The target is a four-helix bundle protein of the ClbS/DfsB family, from a Chloroflexia bacterium. The site combines a largely acidic helical surface with the N-terminal segment and a nearby loop.

Target sequence: MTERNPTTADLVHVIEQERAAWHDLIAEVGEARMEEPGPMGEWTFKDLAAHLTGWRSRSLDRLEAEAGGEPEPAPPWPPELHDDDPINDWIREQNRHRPAGDVLADADATFDRLRRAVEALPEEAVWSPDHFPWTEGAAIGQAIVDRTFFGHFHEEHEPAVRAWLSSVNHPG

Starting minibinder, 73 residues: MEELRELYERYLEEVETSSPGDALLARVAFLNEARELLRRKGKMGDPEAQAQYKRYRKEISKLIFEILRRARQ

Here is the predicted structure of the unmutated complex.
């Protein structure tokens, strides 16, 4: 019989699982620790959430524009910023004085935006390699899971966050 | 970490023998179970365990990329 190909529902399921894991992590960090330095040197968990939100929002702006047939939008940061470190500094500064709850709410909202953006695309666009040139040969569904949204967090940040949590829960 | 290697090998076989859609879900299941295993064993902060986990994640992701690419031909 015909092999089962991935669907939009499969990707939505992954998004829901990632959101649940994010909520579990937030609970594990705990409200009292949201503004403690440690997960990434001077960065707090709030700073990490803002960092993820800033970059995820950029990707979402592109996906939403594509789904609506609109031109690629400009990035949200000042146009003179071209490198990751200055952009990351800018994102952190925009959120420096915001309550952690508001920053976390923004981060949570990106999961709803992602689900809606994915559902708005034709299923062929989600799972067809090379449909989006900026995913460099991966289907956008694969890129979301393994590269941009979830892959980036699991690859670049989660190990440091987990090491920090282990150290604060088991001082020694 | 032997337990993590055994977990990975079970899921690797599942991915290699599954349809493309089921392989994607198996990858998600592997990641969730691997993180839980590391947590239960107190290995979340262990650099060697994290490096092993990161390597397995990259390997299974490459396999799924190829599976999805072939399914669209």
């Amino acid at each position: 019989m015909t092999e089962r190909n991935p669907t939009t529902a499969d990707l939505v399921h992954v998004i829901e699982q990632e959101r649940a894991a994010w909520h579990d992590l937030i609970a594990e960090v705990g409200e009292a620790r949201m503004e403690e330095p440690g997960p990434m040197g001077e960065w707090t968990f709030k700073d990490l959430a803002a960092h993820l939100t800033g970059w995820r929002s950029r990707s979402l702006d592109r996906l939403e524009a594509e789904a609506g047939g609109e031109p690629e939008p400009a990035p949200p940061w000042p146009p003179e910023l071209h490198d990751d470190d200055p952009i990351n500094d800018w994102i952190r500064e925009q959120n420096r004085h915001r309550p952690a709850g508001d920053v976390l709410a923004d981060a949570d909202a990106t999961f709803d935006r992602l689900r809606r953006a994915v559902e708005a695309l034709p299923e062929e666009a989600v799972w067809s390699p090379d449909h989006f040139p900026w995913t460099e040969g991966a289907a956008i569904g694969q890129a979301i899971v393994d590269r941009t949204f979830f892959g980036h967090f699991h690859e670049e940040h989660e190990p440091a966050v987990r090491a920090w949590l282990s150290s604060v829960n088991h001082p020694g | 970490m032997e337990e993590l290697r055994e977990l990975y090998e079970r899921y690797l076989e599942e991915v290699e023998t599954s349809s493309p859609g089921d392989a994607l879900l198996a990858r998600v299941a592997f990641l969730n179970e691997a993180r839980e295993l590391l947590r239960r064993k107190g290995k979340m902060g262990d650099p060697e365990a994290q490096a092993q986990y990161k390597r397995y994640r990259k390997e299974i992701s490459k396999l799924i990329f190829e599976i999805l690419r072939r399914a669209r031909q």

The binder meets this site with its second and third helices and adjoining loops. All structures and binding outcomes here come from computed models of the complex, not from measurement. Each mutant is made from the current lead, initially the starting design, and compared with it.

## Mutant 1: G21V/M44L

With G21V/M44L included, the binder is predicted to underperform the starting design. Gly21, early in helix 2, originally forms a backbone hydrogen bond with target Arg4, while the loop residue Met44 rests against target Arg162. The mutant cannot be placed reliably on the target. A branched valine may obstruct the close backbone approach, but the two effects are not separated, and neither substitution is kept.

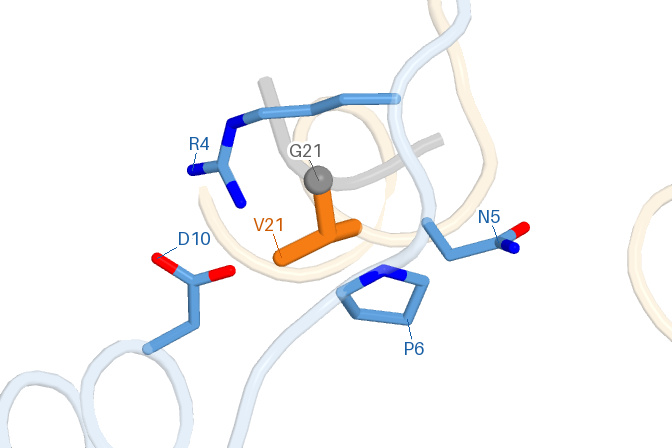
G21V, with the old residue in gray, the new in orange, and target Arg4, Asn5, Pro6 and Asp10 in blue. Each close-up shows one of several predicted models, with close polar atoms joined by dashes; the text counts only contacts that most of the models share.

## Mutant 2: S19D/G45P

The predicted grip of the S19D/G45P mutant tightens greatly. Both positions lie in binder loops. Ser19 simply leans on target Arg4, whereas Asp19 also hydrogen-bonds to its backbone and touches target Glu3, despite their like charges. Pro45 settles against target Ala163, which glycine only grazed. The added hydrogen bond and a stiffer loop may both contribute, and this mutant becomes the current lead.

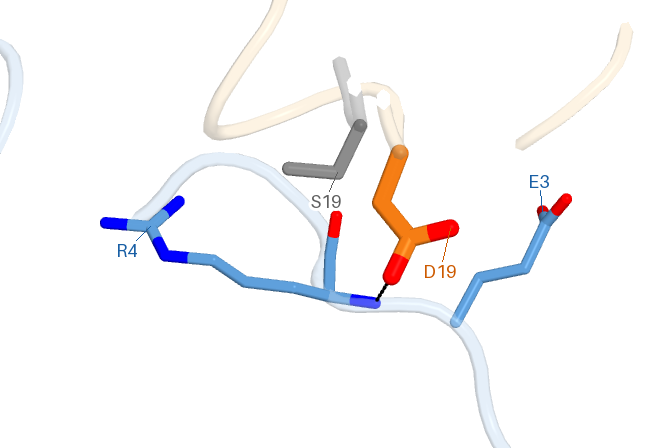
S19D beside target Glu3 and Arg4.

## Mutant 3: R39Y

Under R39Y, the computed affinity moves upward. Arg39 in helix 2 holds a positive charge near target Arg162. Tyrosine keeps contact with that residue and adds target Glu158, plausibly replacing repulsion with a broad packing surface. Nearby, binder Lys43 gains a backbone hydrogen bond to target Ser166. The substitution is carried forward.

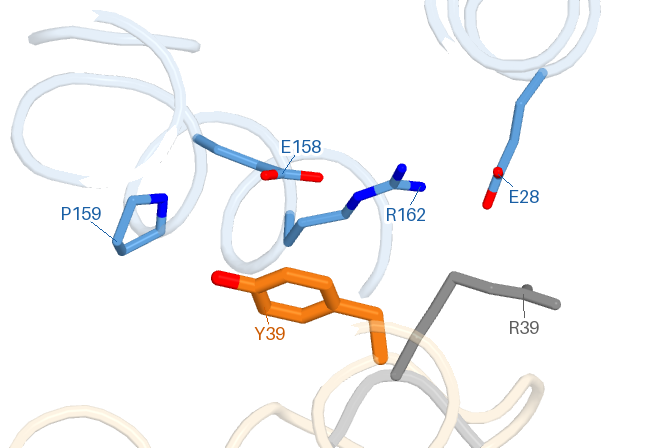
R39Y among target Glu28, Glu158, Pro159 and Arg162.

## Mutant 4: D19F

D19F is a probable impairment to binding in the model. Phenylalanine lies against target Thr2, Glu3 and Arg4, but cannot reproduce the aspartate's hydrogen bond to the Arg4 backbone. That polar bond appears to be worth more to this binder loop than extra contact area, so Asp19 stays.

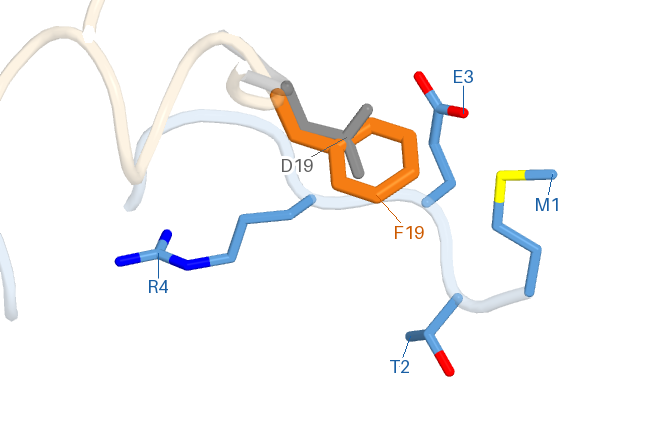
D19F beside target Met1, Thr2, Glu3 and Arg4.

## Mutant 5: Y39R/E59R

As long as it carries Y39R/E59R, the binder is expected to fall behind the current lead. Position 39 gives up contact with target Glu158 and again brings a like charge to target Arg162. Position 59, in helix 3, makes no lasting target contact as either residue. The contacts point toward Y39R, although an indirect effect of E59R remains possible. Both are dropped.

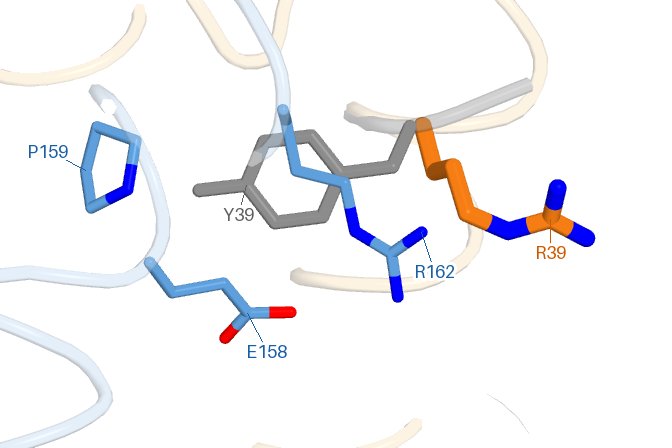
Y39R near target Glu158, Pro159 and Arg162.

## Mutant 6: M44E/Q52E

The modelled grip of M44E/Q52E neither tightens nor loosens appreciably. Met44 lies against target Ala163, Ser166 and Ser167, while glutamate only brushes Ser166, and binder Lys43 loses its hydrogen bond there. Position 52 in helix 3 stays out of steady contact. These loop interactions seem dispensable, and the current lead is unchanged.

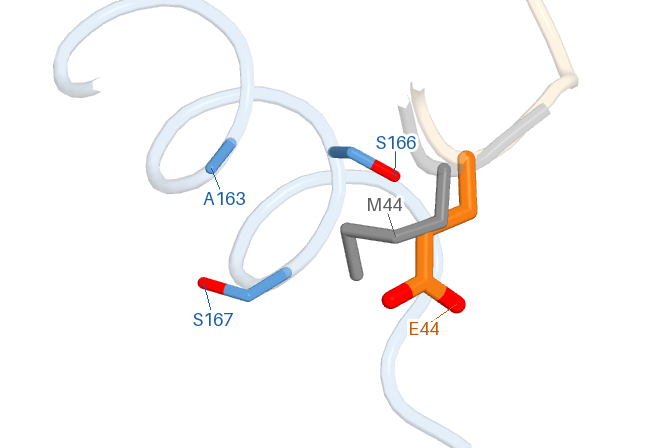
M44E beside target Ala163, Ser166 and Ser167.

## Mutant 7: R35H/K54R

Under R35H/K54R, predicted affinity drops steeply. In the current lead, Arg35 of helix 2 touches target His154 and forms a salt bridge with Glu158, while Lys54 of helix 3 pairs with target Glu155. No dependable binding arrangement emerges for the mutant, which is discarded. K54R preserves charge, so the shorter, mostly neutral histidine is the likelier cause.

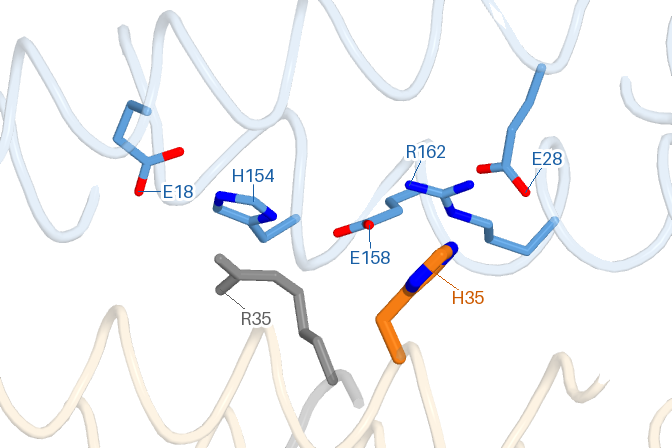
R35H among target Glu18, His154, Glu158 and Arg162.

## Mutant 8: Y39R/M44A

For Y39R/M44A, the prediction is a severe impairment. Arg39 only skims target Glu28 and Arg162, and Ala44 loses the methionine's contacts with target Ala163, Ser166 and Ser167. Farther away, binder Arg69 loses its salt bridge to target Asp130. Removing two neighboring packing groups may shift the whole binder, and the pair is not kept.

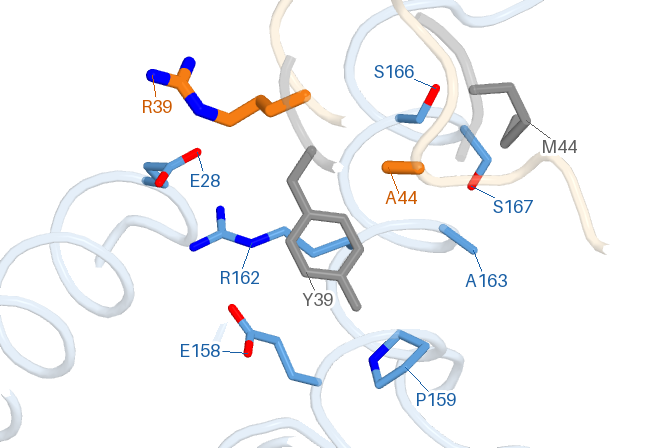
Y39R/M44A facing target Glu28, Glu158, Arg162, Ala163 and Ser166.

## Mutant 9: L24A/I64L

With L24A/I64L, the binder is expected to trail the current lead by a wide margin. Leu24 in helix 2 normally rests on target Trp127, whereas Ile64 in helix 3 scarcely reaches target Gln142. The mutant's placement is uncertain, but alanine is plausibly too small to cover the tryptophan's hydrophobic ring. Neither substitution is retained.

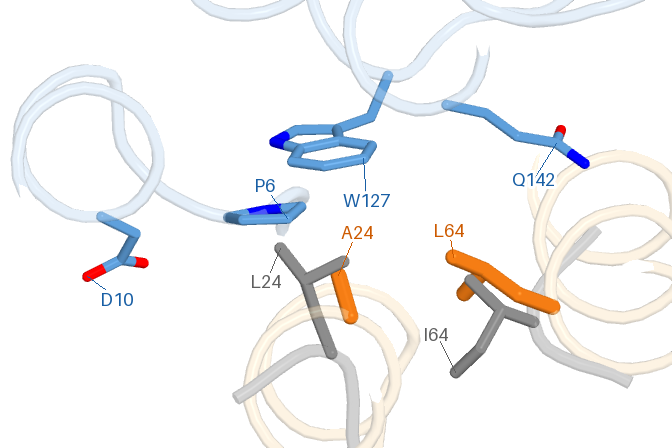
L24A/I64L with target Pro6, Asp10, Trp127 and Gln142.

## Mutant 10: R35E/Y53G

The computed grip of R35E/Y53G loosens drastically, leaving no trustworthy model of the complex. Glutamate puts a negative charge where Arg35 paired with target Glu158. Tyr53 has only a glancing contact with target His154, but a glycine there could destabilize helix 3. Either change could account for the loss, and both are set aside.

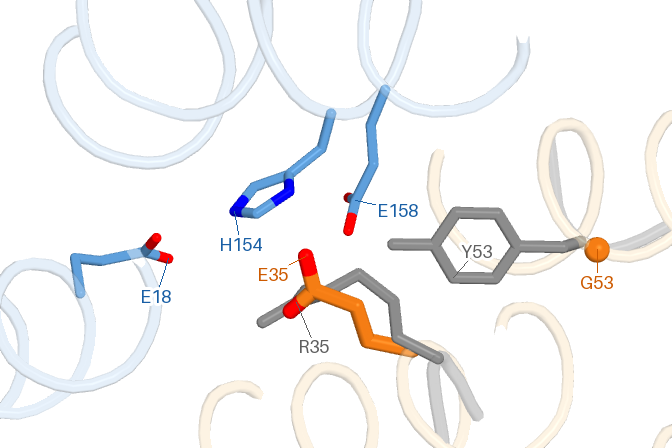
R35E/Y53G laid onto the earlier design's pose, with target Glu18, His154 and Glu158.

## Mutant 11: G21W/K43N

Under G21W/K43N, modelled affinity falls sharply. Both original residues make backbone hydrogen bonds, Gly21 with target Arg4 and Lys43 with target Ser166, and the mutant has no well-defined bound position. As with valine earlier, a side chain at position 21 may crowd the target's N-terminal segment, though neither mutant isolates that effect. The current lead stands.

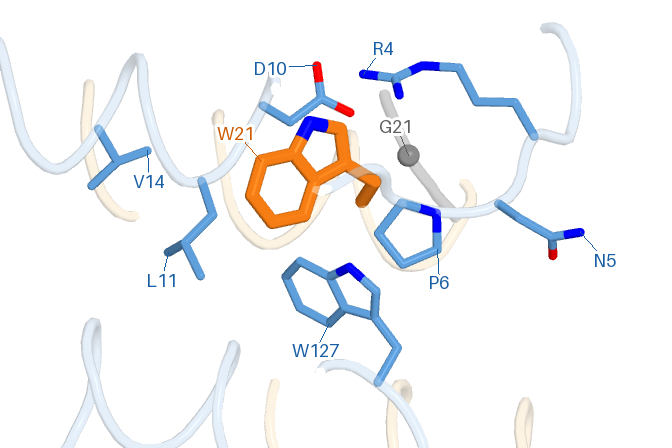
G21W among target Arg4, Pro6, Asp10, Val14 and Trp127.

## Mutant 12: K54W/R57N

K54W/R57N is predicted to impair binding greatly. Trp54 lies against target His154 and Glu155 but lacks the lysine's salt bridge, and Asn57 loses the arginine's hydrogen bond to the backbone of target Val145. Binder Lys58 takes up a salt bridge with target Glu155, while Tyr39 loses its packing. Long, basic side chains seem better suited to this stretch of helix 3, and both are retained.

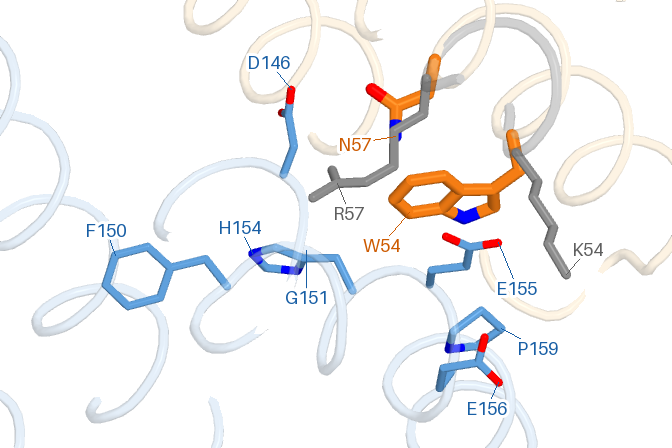
K54W/R57N opposite target Asp146, Phe150, His154 and Glu155.

## Mutant 13: Y39Q

As long as Y39Q is included, the binder is predicted to perform far below the current lead. The ring that lay against target Glu158 and Arg162 is gone, and the mutant cannot be positioned with confidence. Glutamine is also neutral, so the benefit of tyrosine probably involves packing as well as relief of repulsion. Tyr39 stays in the current lead.

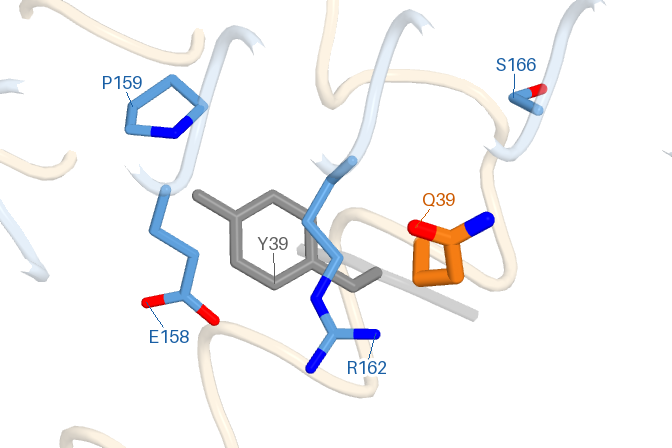
Y39Q near target Glu158, Pro159, Arg162 and Ser166.

## Mutant 14: R27F/F65N

The predicted grip of R27F/F65N tightens. In helix 2, position 27 trades a salt bridge with target Asp146 for packing against it. In helix 3, position 65 trades packing on target Gly137, Ala138 and Gln142 for a hydrogen bond to the Gly137 backbone. Binder Val28 also gains contact with target Val145, and Arg35 a salt bridge with target Glu18. An amide may suit the exposed loop backbone better than a ring does, but the credit belongs to the pair, which enters the current lead.

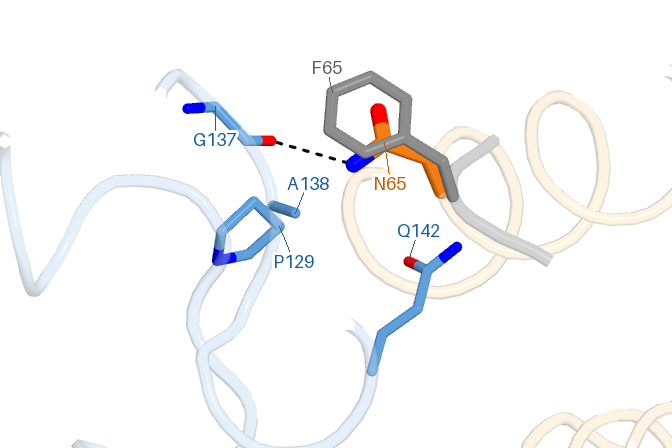
F65N beside target Pro129, Gly137, Ala138 and Gln142.

## Mutant 15: K43M/I64L

Under K43M/I64L, computed affinity hardly moves. Position 43 loses a marginal contact with target Ser166, and leucine meets target Gln142 much as isoleucine does. The pair is not adopted, but its tolerance suggests that L24A was the damaging part of mutant 9.

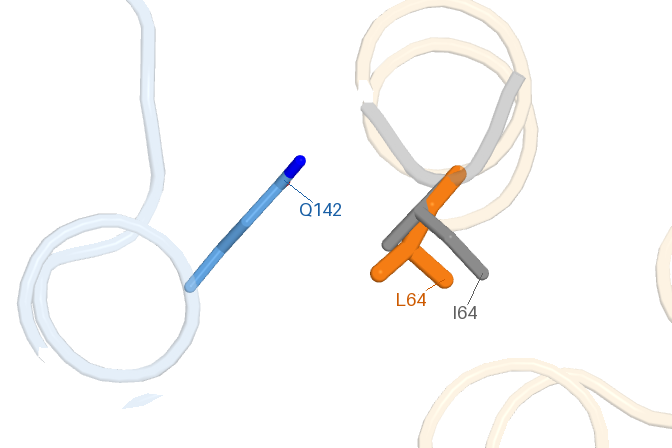
I64L beside target Gln142.

## Mutant 16: R35K/L68K

For R35K/L68K, the expected result is a large loss of binding, and no reliable complex emerges. Arg35 now bridges target Glu18 and Glu158 and hydrogen-bonds to His154, a network that lysine's single amino group would struggle to reproduce. L68K meanwhile puts a charge where helix 3 meets the nonpolar target Pro6. Both may cost something, and neither is kept.

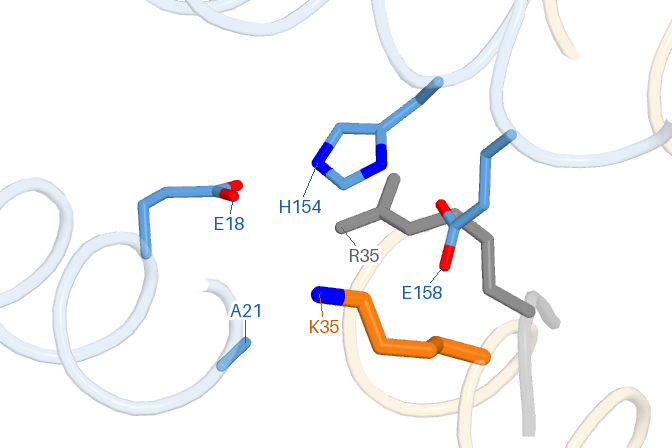
R35K among target Glu18, Ala21, His154 and Glu158.

## Mutant 17: Y39R/R72S

With Y39R/R72S included, the binder is predicted to outbind the current lead, which it replaces. Arg39 again sits near the like-charged target Arg162 and loses the tyrosine's contacts with target Glu158 and Pro159. At the end of helix 3, Ser72 gives up a salt bridge to target Asp130 and only brushes Trp127, Ser128 and Pro129. Binder Met44 gains packing on target Arg162, and binder Tyr53 and Lys54 on target Glu155, but the contacts do not readily explain the improvement. Earlier mutants containing Y39R fared worse, so R72S or the altered background may be responsible.

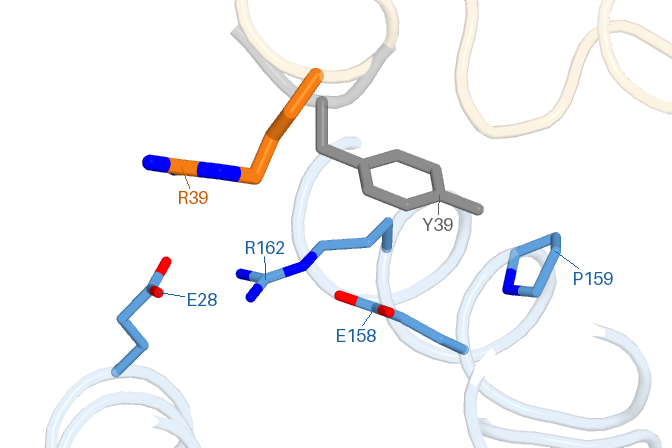
Y39R among target Glu28, Glu158, Pro159 and Arg162.

## The best design

Mutant 17 is the best of the series. It differs from the start by S19D/R27F/G45P/F65N/R72S and is predicted to bind far better, with a confidently modelled interface.

Final sequence: MEELRELYERYLEEVETSDPGDALLAFVAFLNEARELLRRKGKMPDPEAQAQYKRYRKEISKLINEILRRASQ

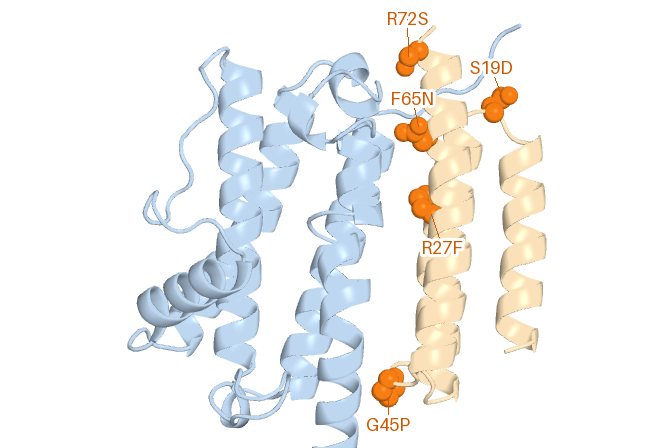
The final complex, with the target in pale blue, the binder in pale orange, and side chains that differ from the start as orange spheres.

## What the target wants

At the target's N-terminal segment, the predictions favor a hydrogen-bond acceptor such as aspartate at binder position 19, and glycine at 21. They favor leucines at 24 and 68 over the nonpolar patch formed by target Pro6 and Trp127. Against the acidic helices, they favor arginine at 35 and long, basic residues at 54 and 57. Pro45 is favored together with Asp19, and an aromatic Phe27 together with a hydrogen-bonding Asn65. Most of these preferences are inferred from paired substitutions.

Binder position 39 depends on context: tyrosine beats arginine and glutamine as a single change, yet the best design pairs arginine with a small serine at 72. Positions 43, 44, 52 and 64 tolerate some variation. The predictions argue against bulk at 21, phenylalanine at 19, shrinking Leu24, charging Leu68, replacing Arg35, and removing the positive charges at 54 and 57 together.